A nanobody against a PIN domain protein from Campylobacterota

The starting design was a nanobody of 119 residues, modeled against a mostly helical face of its target, a PIN domain-containing protein from Campylobacterota. The structures were computed, as was every judgment of whether a mutation strengthened or weakened binding; nothing was measured.

Target sequence: MVIDTDTMSYYLRGVESVKEHFIKHQNELASTTINYAEIIYGLTKRDNKKYLPKVEMIFENIKIYDFDKKSATVFATLKVEMQTKGIIVADMDLMIASIAIANGEKIISNNIKHFSKIEKLDVESWVRNV

Starting nanobody: QVQLVESGGGLVQAGGTLKLSCAASGSISSLSSLAWYRQAPGKQRELVASILINGDTYYADSVKGRFTISKDNAENTLYLRMNSLKPEDTAVYYCKAYWRRGDSKAEYWGQGTQVTVSS

Here is the predicted structure of the unmutated complex.
């Protein structure tokens, strides 16, 4: 399962429901280099380098997918499909979705509204409704 | 390569306490996670508790508040302290080690130790 940037951020902040799921599913976790870039960007922008060791520990201990040629092919197909349907999804989200689809992974994200527009993608949230 | 050997199982009356140990043949300090699983007769193996490299722990709802997972990196040993044991806790308990670095991964299992809780 691919952990989206928002869910990873909830884990880093210690949100209990996310932490429980993250630890329970540790051996099945993945992320992407796109998500890594978003997290590092956020830390750099906020001058929050104190979190960098924790981020590196997490990313060293899970599967990390690159945006490779297979994922890029899926991305191109998805982008045309979304445009044909008049559906707007940010390119970064489409790249993450394409990586997940290309590798047979579901996405764990609280951004269900955007990812649910992508027909071939299985999406789940670990954040409780409160 | 890591070999895992569980010990500390046995027969105990309901309400009793047991402490399981899992001795590793190598260092556990760099492992991504360590866990206890259990399998009752005719049931699927289930996760009981896990501990990550950063010290974060997880407990199944059925054991939360009664069981405690811990590790000793110096002794290369994983522990499960089981309090307030119930007949439903009767199972073979397995130690699991998991390691991942980039694309490399490994998973190691012990042979299990029997826990029997009599009513």
């Amino acid at each position: 399962m691919v952990i989206d940037t928002d869910t990873m951020s909830y884990y880093l902040r210690g949100v209990e429901s996310v932490k429980e799921h993250f630890i329970k599913h540790q051996n099945e976790l993945a992320s992407t280099t796109i998500n890594y870039a978003e997290i590092i960007y956020g830390l750099t922008k906020r001058d929050n380098k104190k979190y960098l060791p924790k981020v590196e520990m997490i990313f060293e201990n899970i599967k990390i997918y690159d945006f490779d040629k297979k994922s890029a092919t899926v991305f191109a197909t998805l982008k045309v499909e979304m445009q044909t349907k008049g559906i707007i999804v940010a390119d970064m989200d489409l790249m993450i979705a394409s990586i997940a689809i290309a590798n047979g992974e579901k996405i764990i994200s609280n951004n269900i509204k955007h990812f649910s527009k992508i027909e071939k993608l299985d999406v789940e949230s670990w954040v409780r409704n409160v | 390569q890591v070999q895992l050997v569980e010990s500390g199982g046995g027969l105990v009356q309901a309400g009793g306490t047991l402490k399981l140990s899992c001795a590793a043949s190598g260092s556990i300090s760099s492992l991504s996670s360590l866990a206890w699983y259990r399998q009752a007769p005719g049931k699927q193996r289930e996760l009981v508790a896990s501990i990550l490299i950063n010290g974060d722990t997880y407990y199944a709802d059925s054991v939360k508040g009664r069981f405690t997972i811990s590790k000793d990196n110096a002794e290369n040993t994983l522990y499960l302290r089981m309090n307030s044991l119930k007949p439903e806790d009767t199972a073979v308990y397995y130690c699991k080690a998991y390691w991942r670095r980039g694309d490399s991964k490994a998973e190691y299992w012990g042979q299990g130790t029997q826990v029997t809780v009599s009513s």

Residues are numbered sequentially along each chain, not by an antibody scheme, and all mutations are in the nanobody. In CDR1, Ser32 and Ser33 hydrogen-bonded to target Asn61 and Asn27, respectively. In CDR2, Leu52 and Tyr58 lay against target Ile23 and its neighbors, Ile53 and Asn54 rested on target Met57, and Asp56 hydrogen-bonded to target Tyr11. In CDR3, Tyr98 met target Asn27, Arg100 stretched along target residues 61 to 63, and Asp103 paired with target Lys63. From the framework, Leu47 touched target Lys24 and Lys64 formed a salt bridge with target Glu20.

The first mutant modeled was S50L/N54R, and it appeared to impair binding. Both CDR2 side chains grew: Ser50 had grazed target Ile23, and Asn54 had rested on target Met57. Crowding was possible, but the mutant had no reliable pose in which to check.

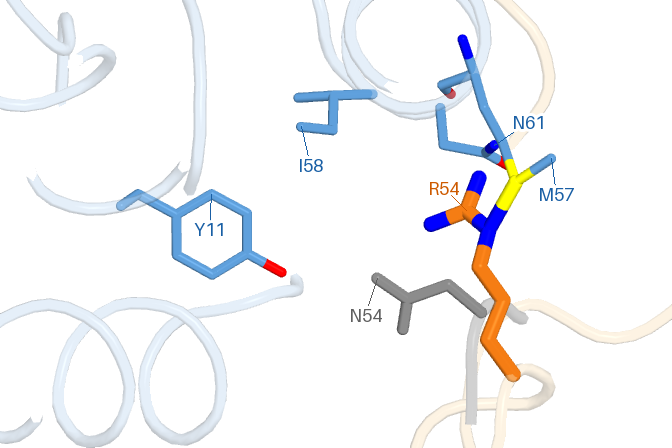
N54R near target Tyr11, Met57, Ile58 and Asn61, with the old side chain gray, the new one orange and target residues blue. These views use one predicted model apiece and draw its polar contacts as dashes; the discussion ignores those that don't recur across predictions.

For Y58D/K96H/R100W, the prediction was unfavorable, and its placement uncertain. The mutations removed the Tyr58 ring from target Glu20, Ile23 and Lys24, altered a CDR3 lysine at the edge of target Asn27, and replaced the flexible Arg100 with a rigid indole. An aspartate at 58 might also have been repelled by target Glu20.

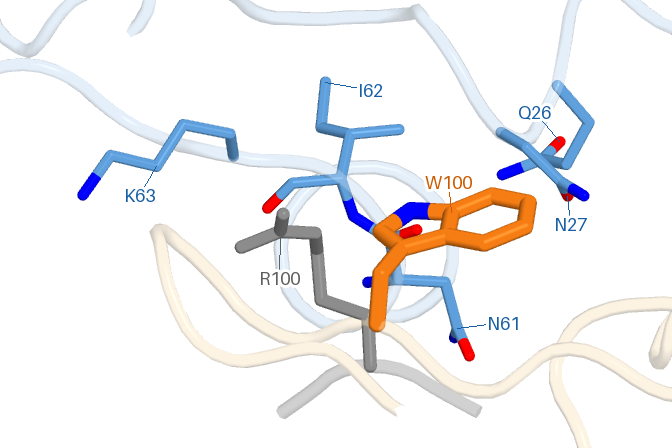
R100W, overlaid on the earlier pose, near target Asn61, Ile62 and Lys63.

Given Y98W/R100A, the nanobody was expected to fall short of the starting design. The ring against target Asn27 was enlarged, while the long side chain following target Asn61, Ile62 and Lys63 was cut to a methyl group. Either could have cost it a well-defined pose.

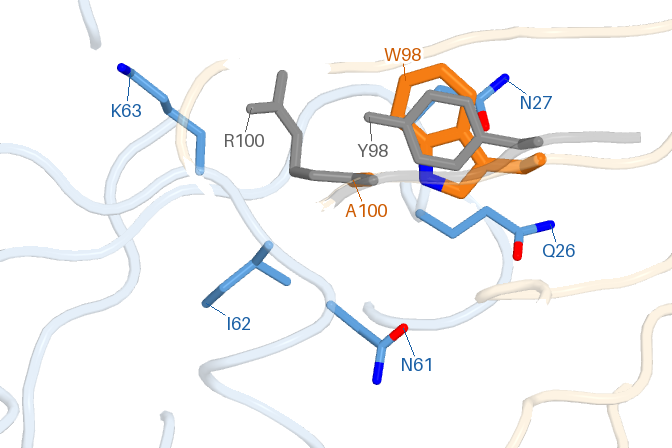
Y98W and R100A near target Gln26, Asn27 and residues 61 to 63.

Introduced into the starting design, Y58W/Y98A produced a predicted loss of binding and no dependable pose. Tryptophan demanded more room between target Glu20 and Lys24, and alanine gave up the ring on target Asn27.

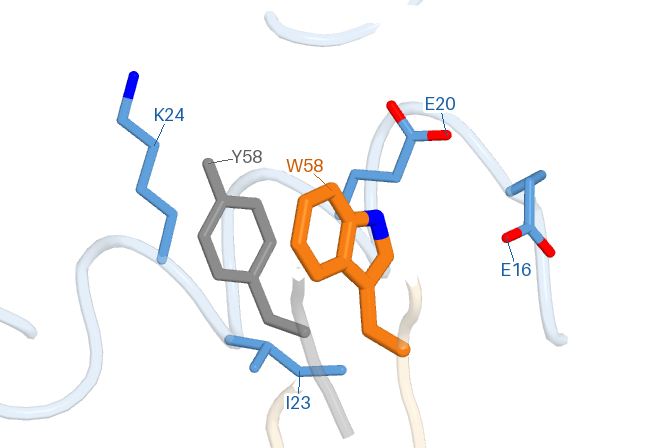
Y58W beside target Glu20, Ile23 and Lys24.

For computed binding, S33G/R101F was detrimental. Glycine lacked the hydroxyl that Ser33 could offer target Asn27, and phenylalanine removed a positive charge from the fringe of target Glu60. With the pose unresolved, neither could be singled out.

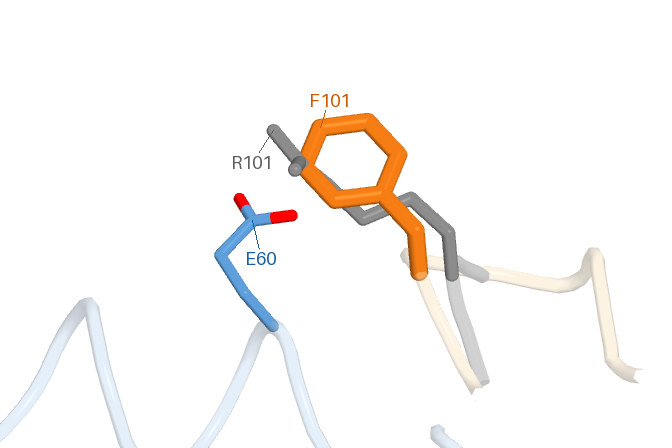
R101F near target Glu60.

The S32T/S33E/Y58W mutant looked like a step backward in the model, which could not place it with confidence. It altered both hydrogen-bonding serines of CDR1, adding a branch beside target Asn61 and a charge beside target Asn27, and again enlarged the ring on target Ile23.

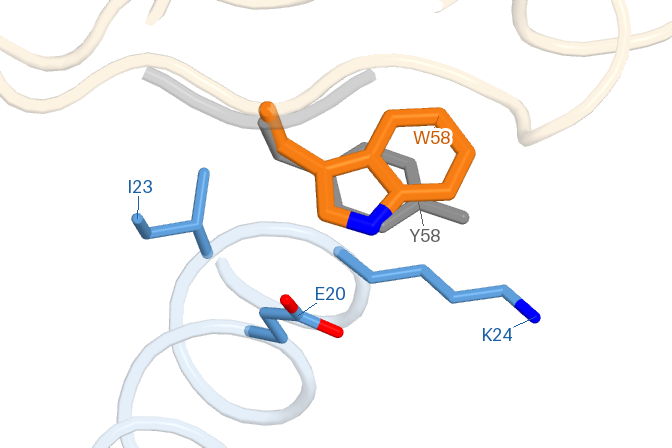
Y58W with target Glu20, Ile23 and Lys24.

Next to be modeled was N54Q/Y98F/S104Y, which appeared to enhance binding and became the best design so far. Gln54, one methylene longer than asparagine, kept the contact with target Met57 and reached target Tyr11 with a hydrogen bond. Phe98 still lay on target Asn27, suggesting that the tyrosine hydroxyl was dispensable, and position 104 made no lasting contact before or after. The new hydrogen bond was a plausible source of the gain, though it was not tested alone.

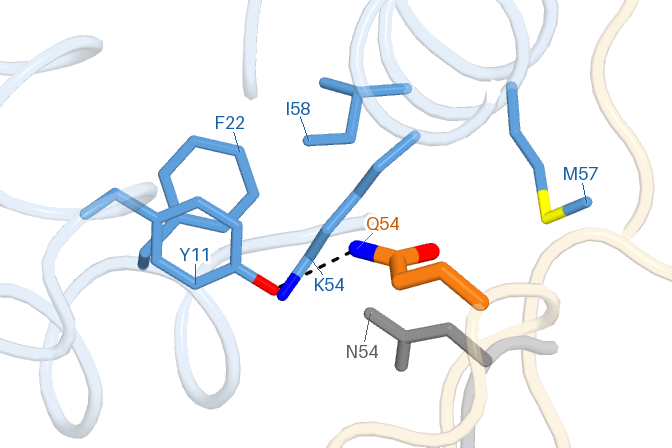
N54Q among target Tyr11, Phe22, Lys54, Met57 and Ile58.

The computed verdict on L31M/E107T was favorable, and both mutations were carried forward. Leu31 in CDR1 had only brushed target Asn61, as Glu107 in CDR3 had target Asn27. Neither replacement touched the target consistently, so the contacts did not explain the gain.

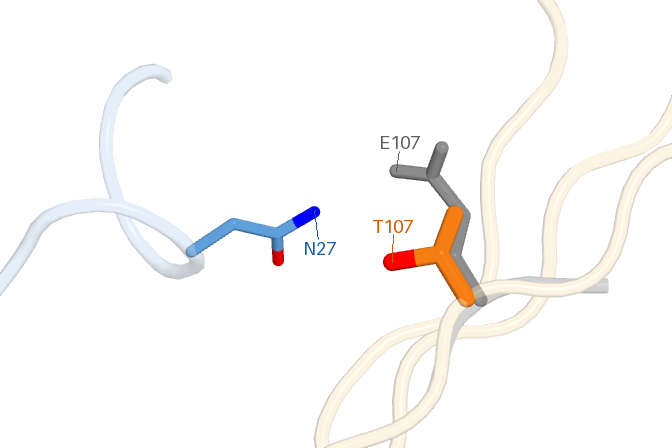
E107T near target Asn27.

With S30V/L52F, the nanobody was expected to bind less well than the best design so far. Val30 lost the serine's faint contact with target Asn61. Phe52 met the same target residues as leucine had by this stage, Phe22, Ile23 and Gln26, and Ser33 gained a contact with target Gln26. The larger ring thus found no new partner, but the cause of the loss remained unclear.

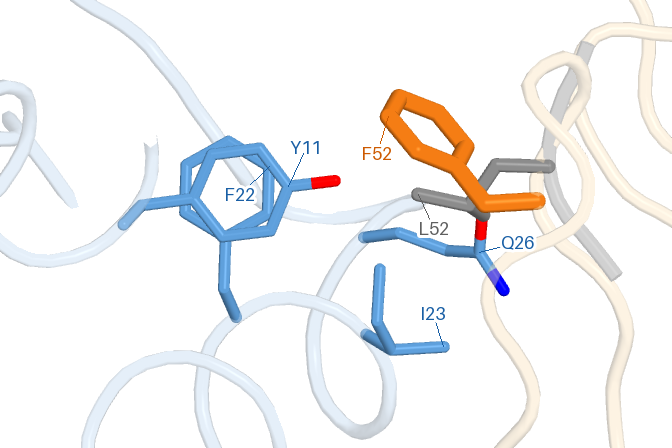
L52F against target Phe22, Ile23 and Gln26.

Added to the best design so far, S32R/Q54E produced a large predicted loss. Arg32 still touched target Asn61 but lacked the serine's hydrogen bond. Glu54 kept its bond to target Tyr11, yet shifted from target Met57 to target Lys54. Ser33 gained a hydrogen bond to target Gln26, while Leu52 lost contact with target Phe22. The missing bond and the lost nonpolar packing probably outweighed the new contacts.

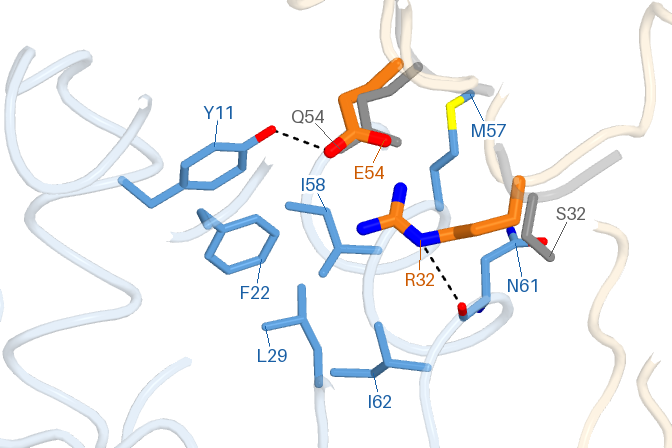
S32R and Q54E near target Tyr11, Phe22, Met57 and Asn61.

For modeled binding, D56T/T57S was strongly detrimental, leaving no credible pose. Asp56 had hydrogen-bonded to target Tyr11, touched target Ile23 and, in the best design so far, formed a salt bridge with target Lys54. Neutral threonine could not supply that ion pair. This seemed the likelier cause, since Thr57 had only skimmed target Lys19 and Ile23.

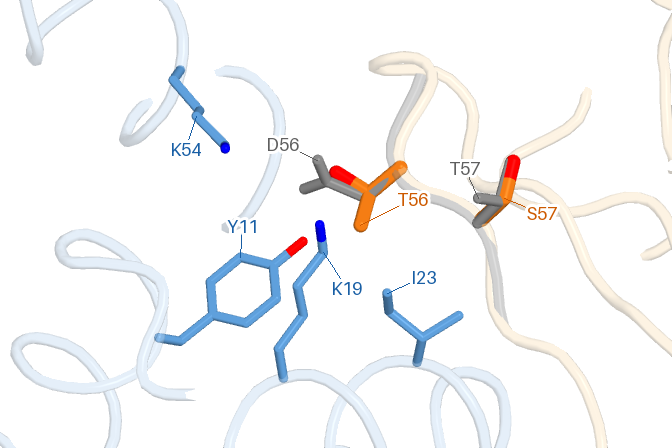
D56T and T57S, overlaid on the earlier pose, near target Tyr11, Lys19, Ile23 and Lys54.

The S50L/K96L mutant looked like a long step backward in the prediction, with no settled pose. Ser50 and Lys96 had made only glancing contacts with target Ile23 and Asn27, respectively. Light contact evidently did not guarantee that a position would accept a bulky nonpolar group.

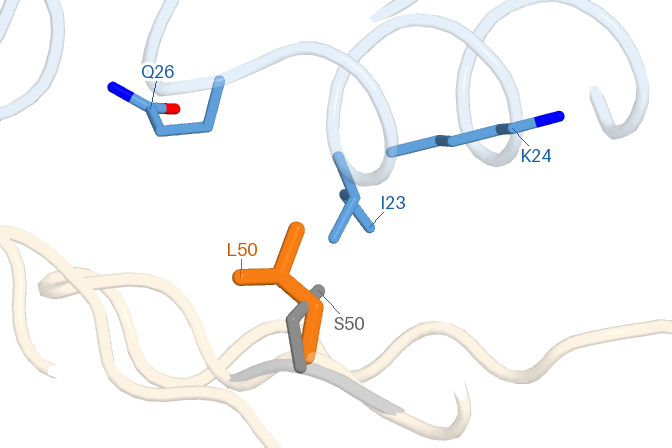
S50L, overlaid on the earlier pose, near target Ile23, Lys24 and Gln26.

Modeling S33L/L52I indicated enhanced binding, and this mutant became the best design so far. Leu33 exchanged the hydrogen bond to target Asn27 for packing against target Gln26. Ile52 stayed on target Ile23 and Gln26, though it drew away from target Phe22, and Asp56 gained a salt bridge with target Lys19. A small reseating of CDR2 may have been responsible.

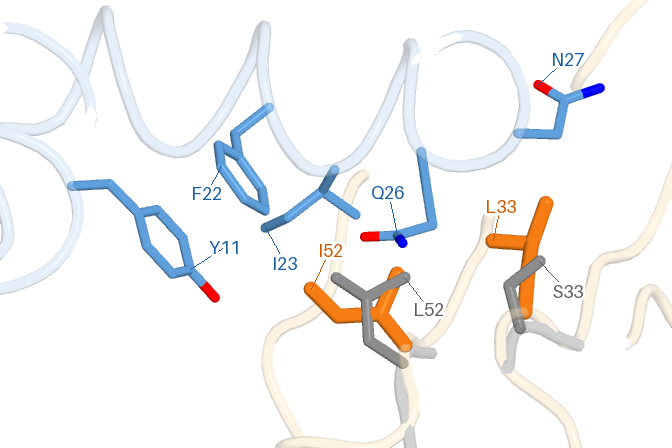
S33L and L52I near target Phe22, Ile23, Gln26 and Asn27.

The prediction for S32I/L33N/S50G was highly unfavorable, and no trustworthy pose emerged. Isoleucine had no hydroxyl for target Asn61, asparagine replaced the nonpolar contact with target Gln26, and glycine removed the small side chain near target Ile23.

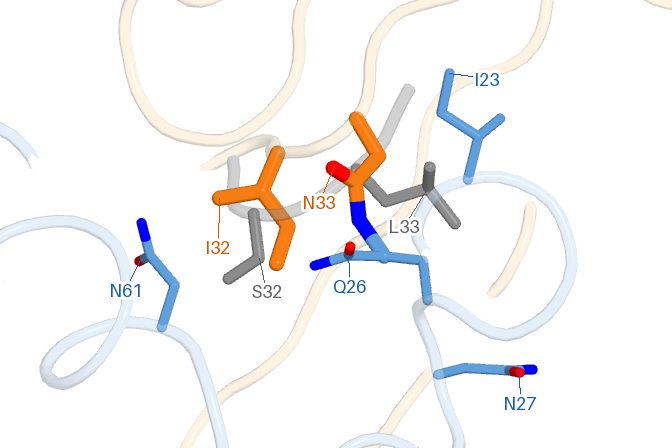
S32I and L33N near target Gln26, Asn27 and Asn61.

Given S32Y/T57V/K96S, the nanobody was expected to fall far short of the best design so far, and its position was undefined. Thr57 and Lys96 had been marginal contacts of target Ile23 and Asn27. Tyr32 kept a hydroxyl but held it much farther from the backbone. Taken with the threonine, arginine and isoleucine mutants, this suggested that the site beside target Asn61 suited a small hydrogen-bonding residue.

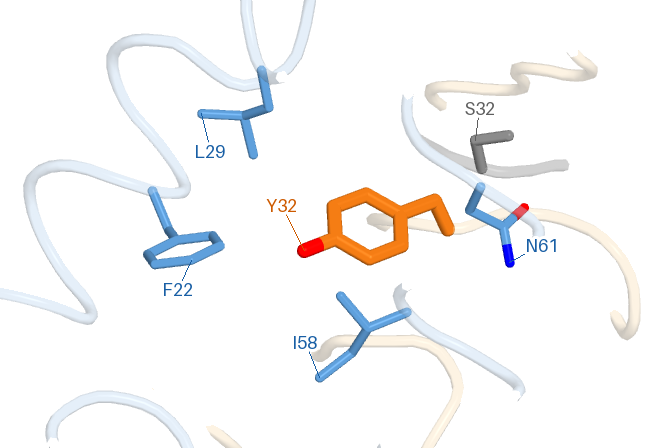
S32Y near target Phe22, Leu29, Ile58 and Asn61.

In the best design so far, I52L/Q54F/F98Y produced a steep computed loss and no convincing pose. Two mutations restored starting residues, leucine against target Ile23 and tyrosine against target Asn27, both compatible with a pose before. Suspicion therefore fell on Phe54, which could not hydrogen-bond to target Tyr11 and brought a rigid ring beside target Lys54 and Met57.

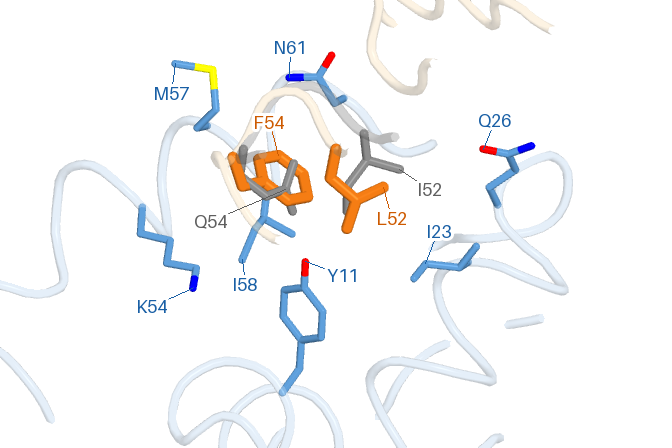
I52L and Q54F near target Tyr11, Ile23, Gln26, Lys54 and Met57.

For predicted binding, I52V/Y58N/F98V was severely detrimental. All three side chains shrank, offering less surface to the target stretch from Glu20 to Asn27. Lost packing was a reasonable inference, although there was no secure pose to confirm it.

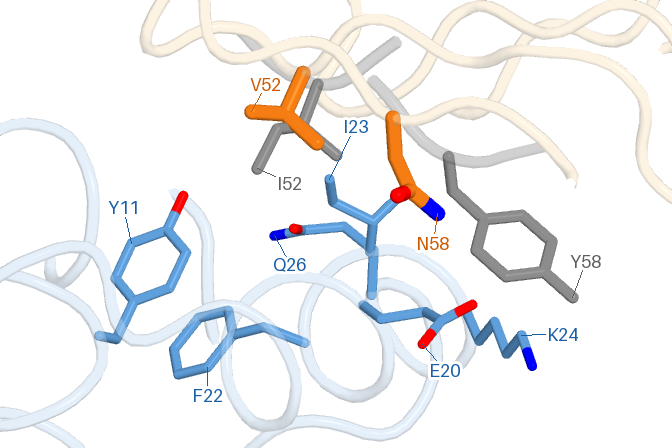
I52V and Y58N near target Glu20, Ile23, Lys24 and Gln26.

The L33S/I53R mutant looked like an improvement in the model, and it was kept. The restored Ser33 regained its hydrogen bond to target Asn27 while still touching target Gln26. Arg53 preserved the isoleucine's packing on target Met57 and Asn61, presumably through its aliphatic stem, and added a salt bridge with target Glu60. Arg101 also paired with that glutamate, while Gln54 lost contact with target Lys54. The added polar contacts probably accounted for the gain.

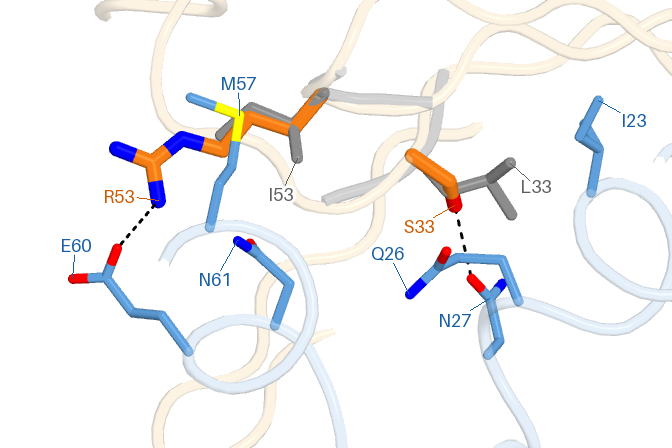
L33S and I53R near target Gln26, Asn27, Met57, Glu60 and Asn61.

This last mutant was the best overall, with a confidently modeled interface and predicted binding far better than at the start. It carried L31M/L52I/I53R/N54Q/Y98F/S104Y/E107T.

Final nanobody: QVQLVESGGGLVQAGGTLKLSCAASGSISSMSSLAWYRQAPGKQRELVASIIRQGDTYYADSVKGRFTISKDNAENTLYLRMNSLKPEDTAVYYCKAFWRRGDYKATYWGQGTQVTVSS

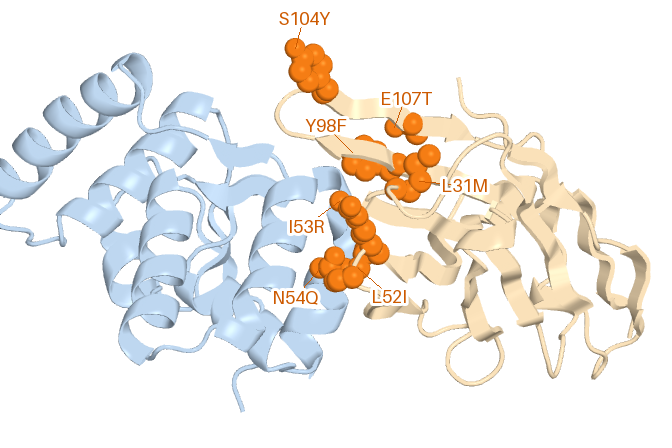
The final complex, with the target pale blue, the nanobody pale orange and the side chains that differ from the start as orange spheres.

For this target, the predictions favor close packing on the helix around its Ile23, ringed by matched polar groups. The packing came from nanobody Ile52, Tyr58 and Leu47, with Phe98 on target Asn27 and Arg100 along target residues 61 to 63. The preferred hydrogen bonds ran from nanobody Gln54 and Asp56 to target Tyr11, from Ser32 to target Asn61, and from Ser33 to target Asn27, although position 33 also accepted leucine. Charge was best complemented by nanobody Arg53 and Arg101 at target Glu60, Asp56 at target Lys19, Lys64 at target Glu20, and Asp103 at target Lys63.

The predictions discourage replacing nanobody Ser32, Ser50, Tyr58, Lys96 or Arg100, removing the charge at 56, or losing the ring at 98. They also weigh against phenylalanine or valine at 52, and against a charged or aromatic residue at 54. Because every mutant combined several mutations, these preferences are inferences from the combinations tried.